# Antibody variants against a Sphingobacterium TonB domain protein

The target is a TonB C-terminal domain-containing protein from Sphingobacterium.

Target sequence: MKWWLFAFLLSVTCGMLFAQASRDSLIVYDVDTHAQFKGGITGWNLFVRDNLDIRDLVNSMDSTAYVDYGLKQTAIIEFTVCEDGVVCDIEIVNKDKISPEFAEEALRVMNRSPKWTPALKNGKAVRTRFKQSIVAVL

Starting antibody Fv, numbered sequentially along each chain: VH: QVQLQQWGAGLLKPSETLSLTCAVYGGSLSNYYWSWIRQPPGKGLEWIGEIFNKEITKYNPSLKSRVTMSVDTSKNQFSLKVSSVTAADTAVYFCARINYNRGDESVWGKGTTVTVSS VL: QSVLTQPPSASGTPGQRVSISCSGSSSNIGSNDVWWYQQLPGTAPKLLIFYNDDRPSGVPDRFSGSKSGTSASLAISGLRSEDEADYYCAAKESSDKGEVFGTGTKVTVL

This is the structural model for those sequences.
């Protein structure tokens, strides 16, 4: 059963199970307050800068990677900020346009993310989906 | 529930290679940091290194020249090697799974006592 | 290698509040979040606080953490005999040079 249809189905009451469906059915797109990284955009930029290990990345790649992907690579990352502020369901949506080594490094960095301030709808924390970029100049 | 069991040789002579293994039960190796931490007798904790997703390793700079970590995916295990040991490497060694964005999913092994003789 | 400085000991009577300081530098605590571990005698460390002030499930709210500048603090309110343990802070070193631990604080319940 697709859990996510349940934004509509939650108006159907009594005897209906709250489906423990996929978390995607609980994503709220129209929020009153957006999720925020602690320290805003400046905090995000510092987090990436302090965690992205360009030296190890360069050392792990061979010369064909520079031909195939260039000296500047951009990982496009899509993820969920959960009600408790935890980053989850992390996906590199352009894996075919970046080296495997950089894709893995981008995942490593995202798995080190601190909690975000979650989005609010009607005063309650809600799940939201975000897209961000991490750029490496190799 | 994820559990870690660790083992390895407990008594070594100087110049030998320390080799420890940590088996992961009840969970996947993916999307976690797998770490080794040691504690010399009567002293504090020292981070040795970590491996992420079987690929990316980071090591304590003071140990980096002597340390190798690896993963055996078929056995769901990760390992530590420390070459050219001396008495200074005598410690209890812990393996751990670290989830930096969900602290309550972090798990530690019970420790392995390693003694390097004189 | 850098280290985070903690007092070697702290003590209190049951019900009292005990605070443990953790002093670092701009390259570790000043730029990175602080974690706290409790280590009972003969056991592995247990995570007590992560991201400066967050508690894992199962950690009582009488444990609290804070961070200001290059320093952090762990507070134990309503001190109990089972809190007698060693406590370690930890933080990442900037430029991805790995993790550093504090020197450790032995808490004694009088």
């Amino acid at each position: 059963m697709k859990w996510w249809l349940f934004a509509f189905l939650l108006s159907v009451t009594c005897g209906m199970l709250f489906a423990q469906a996929s978390r995607d059915s609980l994503i709220v797109y129209d929020v009153d307050t957006h999720a925020q990284f602690k320290g805003g955009i400046t905090g995000w930029n510092l987090f990436v800068r302090d965690n992205l290990d360009i030296r190890d990345l360069v050392n792990s790649m061979d010369s064909t990677a520079y031909v195939d992907y260039g000296l500047k690579q951009t990982a496009i990352i899509e993820f969920t900020v959960c009600e408790d502020g935890v980053v989850c369901d992390i996906e590199i949506v352009n894996k075919d346009k970046i080296s495997p080594e950089f894709a893995e490094e981008a995942l490593r960095v995202m798995n080190r993310s601190p909690k975000w301030t979650p989005a609010l709808k009607n005063g309650k924390a809600v799940r939201t989906r975000f897209k961000q970029s991490i750029v490496a100049v190799l | 529930q994820v559990q870690l069991q660790q083992w390895g040789a407990g008594l070594l002579k100087p110049s030998e290679t320390l080799s420890l293994t940590c088996a992961v039960y009840g969970g996947s190796l993916s999307n976690y940091y797998w770490s080794w931490i040691r504690q010399p007798p009567g002293k504090g904790l020292e981070w040795i290194g970590e491996i992420f997703n079987k690929e990316i390793t980071k090591y304590n700079p003071s140990l980096k020249s002597r340390v190798t970590m690896s993963v055996d995916t078929s056995k769901n295990q990760f390992s530590l090697k420390v070459s050219s040991v001396t008495a200074a490497d005598t410690a209890v060694y812990f393996c751990a799974r670290i989830n930096y964005n969900r602290g309550d999913e972090s798990v530690w092994g019970k420790g392995t006592t390693v003694t390097v003789s004189s | 290698q850098s280290v985070l400085t903690q007092p070697p000991s702290a003590s209190g009577t049951p019900g009292q509040r005990v605070s443990i300081s953790c002093s670092g530098s701009s390259s570790n605590i000043g730029s990175n979040d602080v974690w706290w571990y409790q280590q009972l005698p003969g056991t592995a460390p247990k995570l007590l606080i992560f991201y400066n002030d967050d508690r894992p499930s199962g950690v009582p709210d009488r444990f609290s953490g804070s961070k200001s500048g290059t320093s952090a603090s762990l507070a134990i309110s309503g001190l109990r005999s089972e809190d007698e343990a060693d406590y370690y802070c930890a933080a990442k070193e900037s430029s991805d040079k790995g993790e550093v631990f504090g020197t450790g604080t032995k808490v004694t319940v009088l």

Every structure and binding outcome here is a computational prediction, and none comes from an experiment.

## Trial 1

Q: What does heavy F52->V do in CDR-H2?

A: Predicted binding is far weaker than for the starting design. The phenylalanine ring lies against target helix residues L107, R108 and N111, whereas the valine variant cannot be placed reliably. Valine is probably too short to cover that surface.

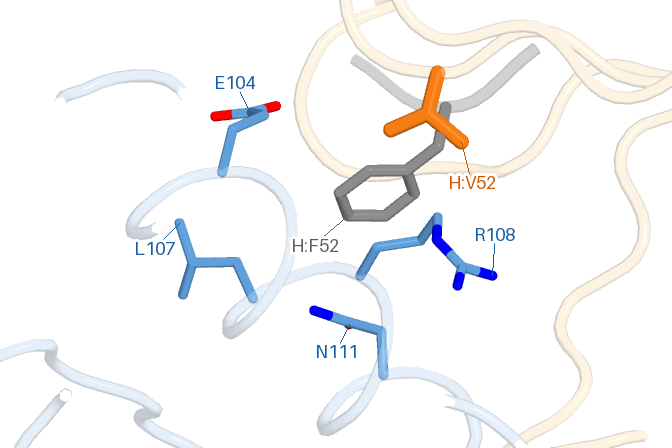
Heavy F52->V overlaid on the earlier pose, with the old side chain gray, the new one orange, and target E104, L107, R108 and N111 blue. Throughout, dashed lines are the polar contacts of just the one model drawn; some don't hold up in repeat predictions, and the text doesn't count them.

## Trial 2

Q: How does light Y51->F fare in CDR-L2?

A: The modelled interface improves greatly, making this the current lead. Removing the hydroxyl gives up hydrogen bonds to the backbone of target R112 and S113, and the ring shifts its contacts along that loop from S113 and P114 to P114 and K115.

Elsewhere, light S95 and D96 gain backbone hydrogen bonds with target D50, while heavy Y100 loses its bond to target R112. The hydroxyl may have held the antibody in a less favorable position.

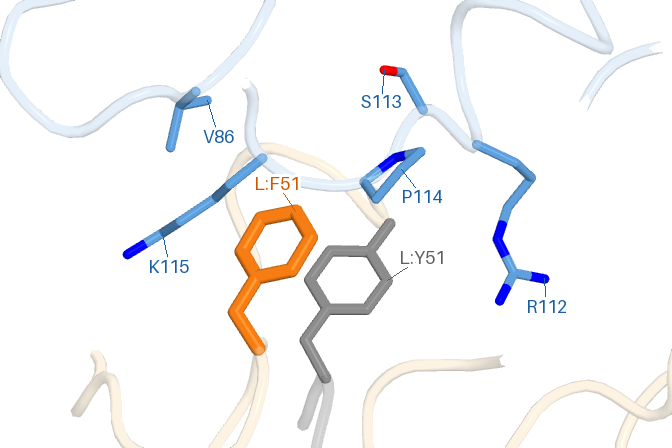
Light Y51->F beside target R112, S113, P114 and K115.

## Trial 3

Q: What happens when heavy R102->F is paired with light F51->E?

A: The calculation strongly disfavors the pair and finds no convincing arrangement. In the current lead, heavy R102 in CDR-H3 touches target V86, and light F51 covers target P114 and K115. This trial cannot separate the two mutations' effects.

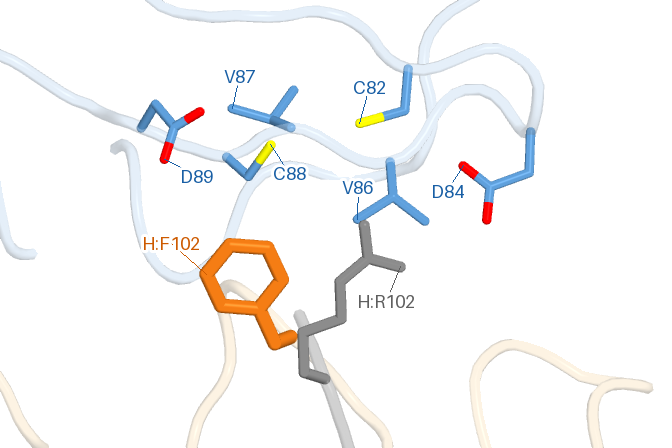
Heavy R102->F overlaid on the earlier pose, near target D84, V86 and D89.

## Trial 4

Q: What about a charge reversal, heavy R102->E?

A: It is expected to hurt badly. Arginine rests against target V86, while the glutamate variant has no dependable pose. Target D84 and D89 lie nearby, so repulsion between acids is a plausible cause.

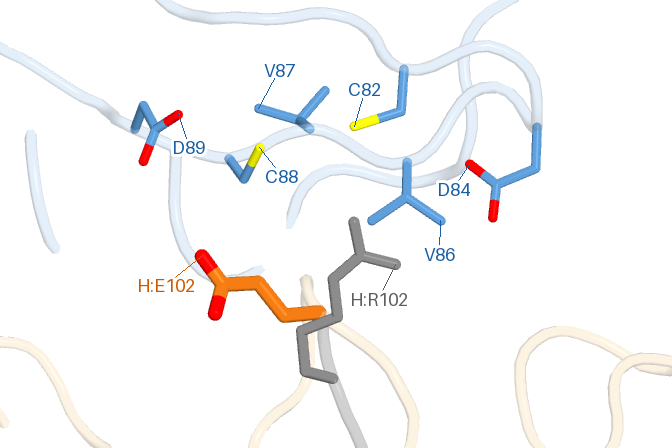
Heavy R102->E near target D84, V86 and D89.

## Trial 5

Q: How does heavy F52->L compare with the current lead?

A: Predicted binding is much weaker, and the pose is uncertain. Leucine is hydrophobic and larger than valine, but apparently cannot replace a flat ring against target L107, R108 and N111.

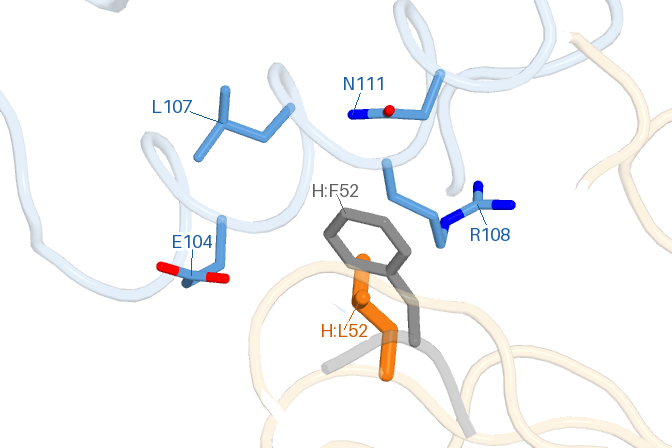
Heavy F52->L overlaid on the earlier pose, beside target L107, R108 and N111.

## Trial 6

Q: What follows from removing a CDR-H2 charge with heavy K58->Q?

A: The modelled interface deteriorates. Lysine forms salt bridges with target D53 and D56, whereas glutamine offers only a hydrogen bond to D53. The light chain also loses its backbone bonds to target D50, though light K97 gains contacts. These losses seem to outweigh any relief from removing a positive charge near target R108.

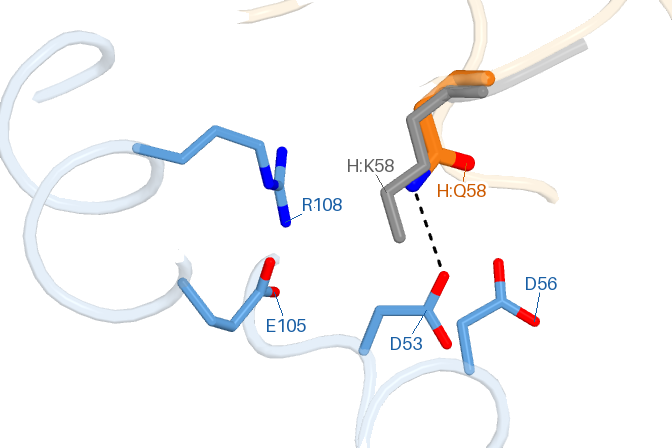
Heavy K58->Q with target D53, D56 and R108.

## Trial 7

Q: What does an added hydroxyl, heavy F52->Y, do?

A: It is strongly disfavored, with no trustworthy model of the complex. Tyrosine keeps the ring that meets target L107, R108 and N111, so aromatic character alone is insufficient. The hydroxyl may lack room or a bonding partner.

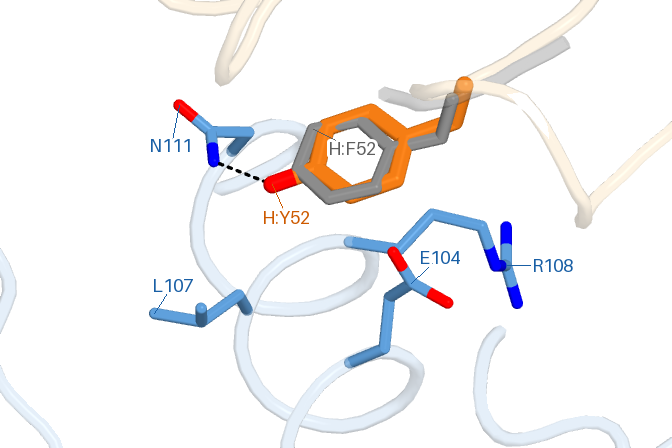
Heavy F52->Y beside target E104, L107, R108 and N111.

## Trial 8

Q: How does heavy Y33->W affect CDR-H1?

A: Predicted binding weakens sharply. Tyrosine hydrogen-bonds to the backbone of target R108 and nestles against R108, N111 and R112. The variant's placement is unresolved, but tryptophan's extra bulk and missing hydroxyl could both spoil that fit.

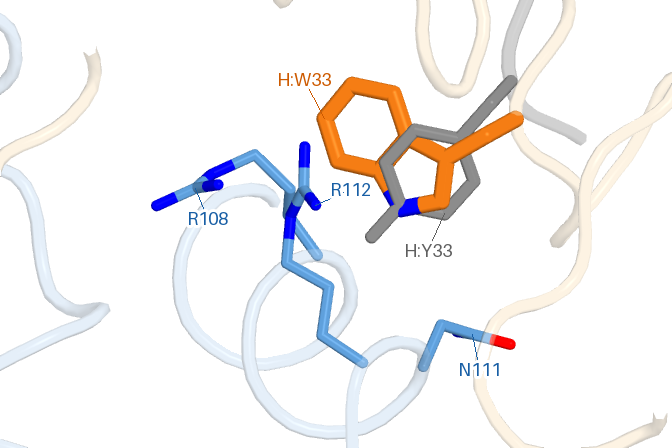
Heavy Y33->W with target R108, N111 and R112.

## Trial 9

Q: What does light F51->E do alone?

A: The calculation heavily disfavors it and yields no reliable pose. This mutation is thus enough to cause a loss like that in trial 3, leaving heavy R102->F's own effect unknown. Although target K115 is positive, the surface it forms with P114 appears to prefer a nonpolar ring.

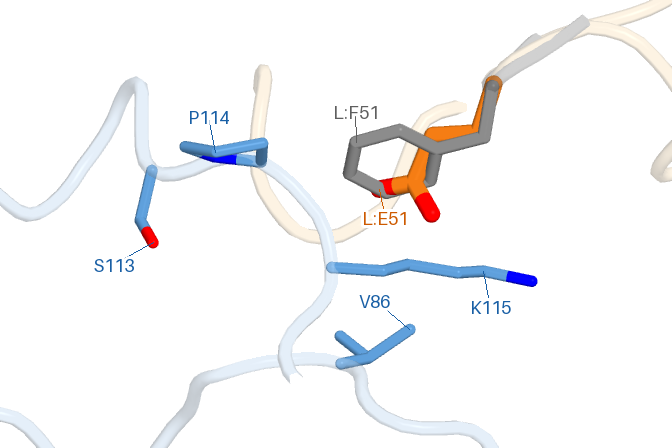
Light F51->E overlaid on the earlier pose, near target P114 and K115.

## Trial 10

Q: What comes of adding a CDR-H2 charge with heavy I56->R?

A: Predicted binding is stronger, and this becomes the current lead. Isoleucine simply leans on target E104, E105 and R108. Arginine still touches both glutamates, forms salt bridges with target D56 and E105, and hydrogen-bonds to target S60. A long, positive side chain seems to suit this acidic helical patch, even though heavy K58 loses its own bridge to target D56.

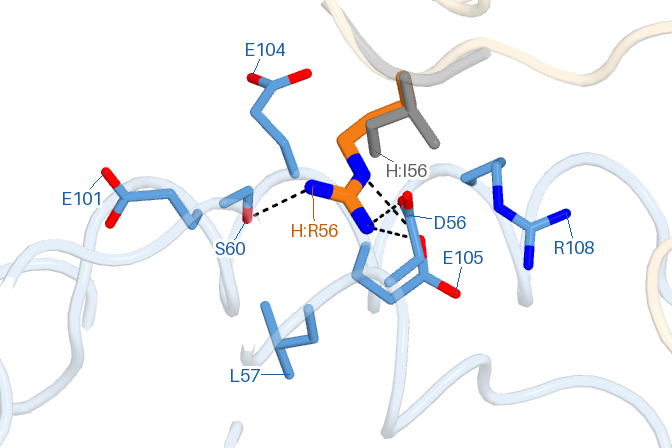
Heavy I56->R among target D56, S60, E104 and E105.

## Trial 11

Q: How does heavy Y100->H fare in CDR-H3?

A: It is expected to hurt. Both rings contact target R112, histidine adds a hydrogen bond to it, and heavy E50 gains a salt bridge with it. The contacts do not explain this result.

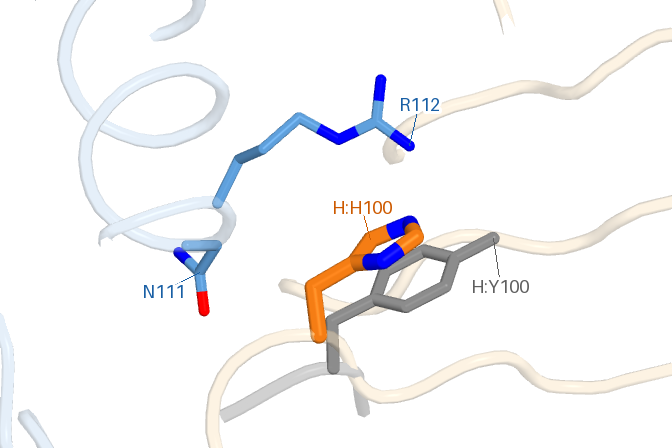
Heavy Y100->H beside target N111 and R112.

## Trial 12

Q: What do heavy Y33->D and heavy R56->K do together?

A: The modelled interface deteriorates severely. Aspartate gains a salt bridge with target R112 but loses tyrosine's backbone bond and its packing against the helix. Lysine keeps the bridges to target D56 and E105 but loses contact with S60 and E104. Either mutation, or both, could be responsible.

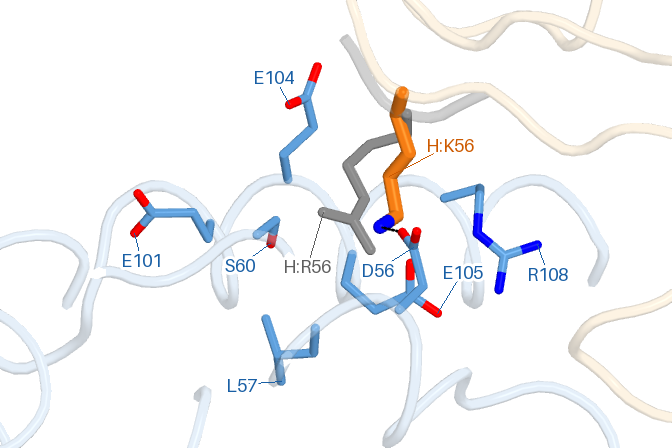
Heavy R56->K among target D56, S60, E104 and E105.

## Trial 13

Q: What changes with heavy N101->R in CDR-H3?

A: Predicted binding is about the same, so the current lead stays. Both side chains hydrogen-bond to the backbone of target V87. Arginine trades contact with target V86 for I90 and N111, also bonding to the latter, with no clear net benefit.

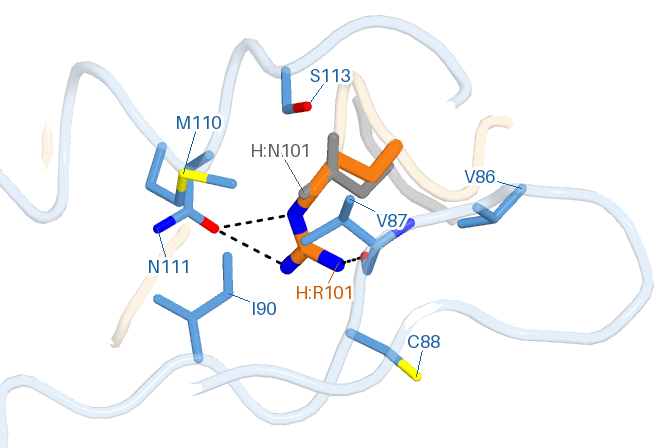
Heavy N101->R near target V86, V87, I90 and N111.

## Trial 14

Q: What is the effect of heavy N31->L with heavy N101->V?

A: The pair is strongly disfavored, and its binding geometry is uncertain. Heavy N31 in CDR-H1 only grazes target I90, L107 and N111, while heavy N101 bonds to the backbone of target V87. Valine's side chain cannot make that bond, and leucine might crowd the helix, but neither effect is isolated.

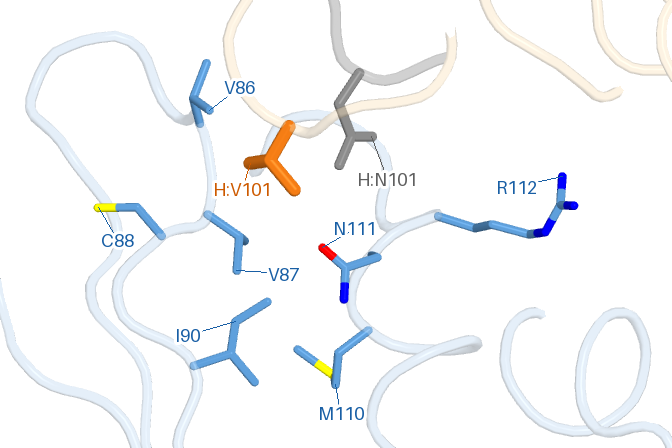
Heavy N101->V near target V86, V87, M110 and N111.

## Trial 15

Q: What if a side chain is removed, as in heavy N31->G?

A: The prediction is essentially unchanged, and the mutation is not kept. Of asparagine's glancing contacts, glycine retains only the one with target N111, suggesting that the asparagine contributes little.

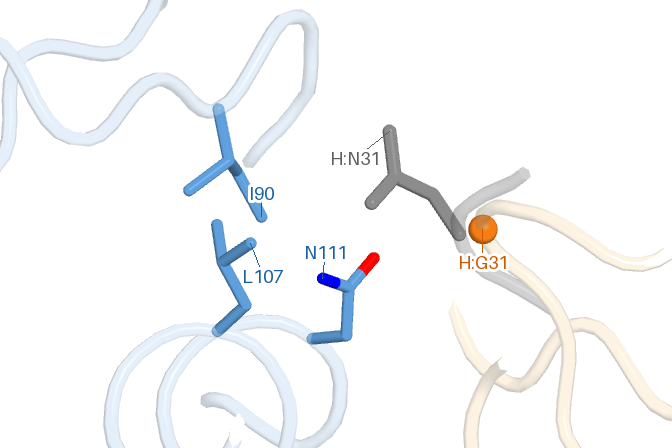
Heavy N31->G with target I90, L107 and N111.

## Trial 16

Q: How do heavy N53->G in CDR-H2 and light E99->D in CDR-L3 fare together?

A: The calculation favors the pair, which becomes the current lead. Glycine loses asparagine's hydrogen bond to target E104, but the backbones of heavy K54 and E55 now bond to that residue, perhaps because glycine lets the loop adjust. Heavy R56 loses its bridge to target E105 and pairs with E104. The shorter light D99 preserves the salt bridge with target R112. Neither mutation can be credited alone.

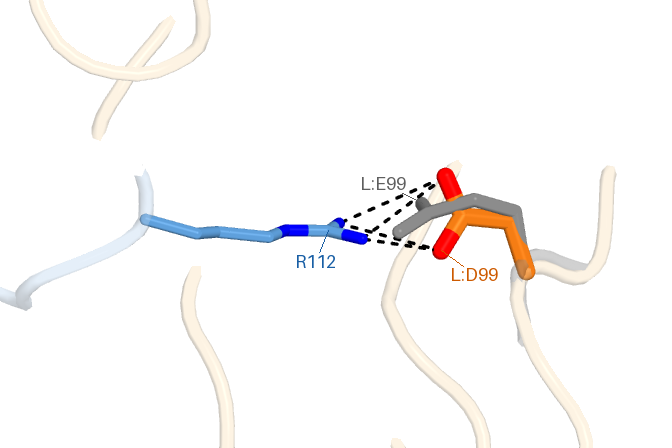
Light E99->D beside target R112, with the old binder overlaid on the new pose.

## The resulting design

The trial 16 variant is the best overall, with far stronger predicted binding than the start. It carries light Y51->F, heavy I56->R, heavy N53->G and light E99->D.

Final sequence: VH: QVQLQQWGAGLLKPSETLSLTCAVYGGSLSNYYWSWIRQPPGKGLEWIGEIFGKERTKYNPSLKSRVTMSVDTSKNQFSLKVSSVTAADTAVYFCARINYNRGDESVWGKGTTVTVSS VL: QSVLTQPPSASGTPGQRVSISCSGSSSNIGSNDVWWYQQLPGTAPKLLIFFNDDRPSGVPDRFSGSKSGTSASLAISGLRSEDEADYYCAAKESSDKGDVFGTGTKVTVL

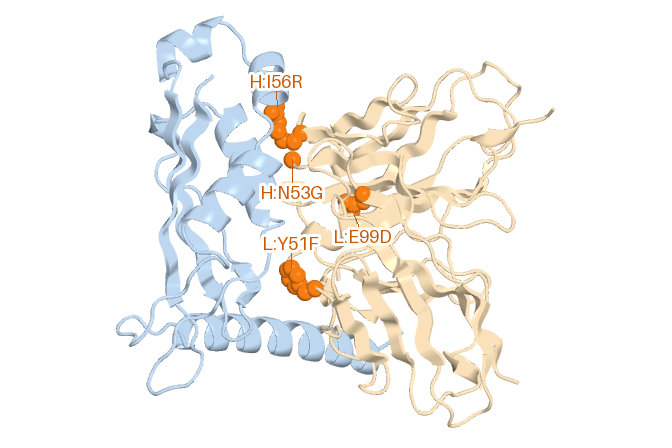
The whole final complex, with the target pale blue, the binder pale orange, and side chains that differ from the start as orange spheres.

## What this target wants from a binder

The predictions favor closely fitted rings: heavy Y33 and F52 against the target helix around R108 and N111, heavy Y100 against target R112, and light F51 against target P114 and K115. Even similar replacements are disfavored, including tryptophan at heavy 33, histidine at heavy 100, and tyrosine at heavy 52 or light 51.

Around these rings, the models favor complementary charges. Heavy R56 and K58 face target D53, D56 and E104, while light D99 and D54 meet target R112 and K115, respectively. Heavy 101 appears to suit a hydrogen-bond donor for the backbone of target V87, and glycine at heavy 53 is favored in combination with light D99.

The calculations argue against valine or leucine at heavy 52, glutamine in place of the charge at heavy 58, and glutamate at light 51 or heavy 102.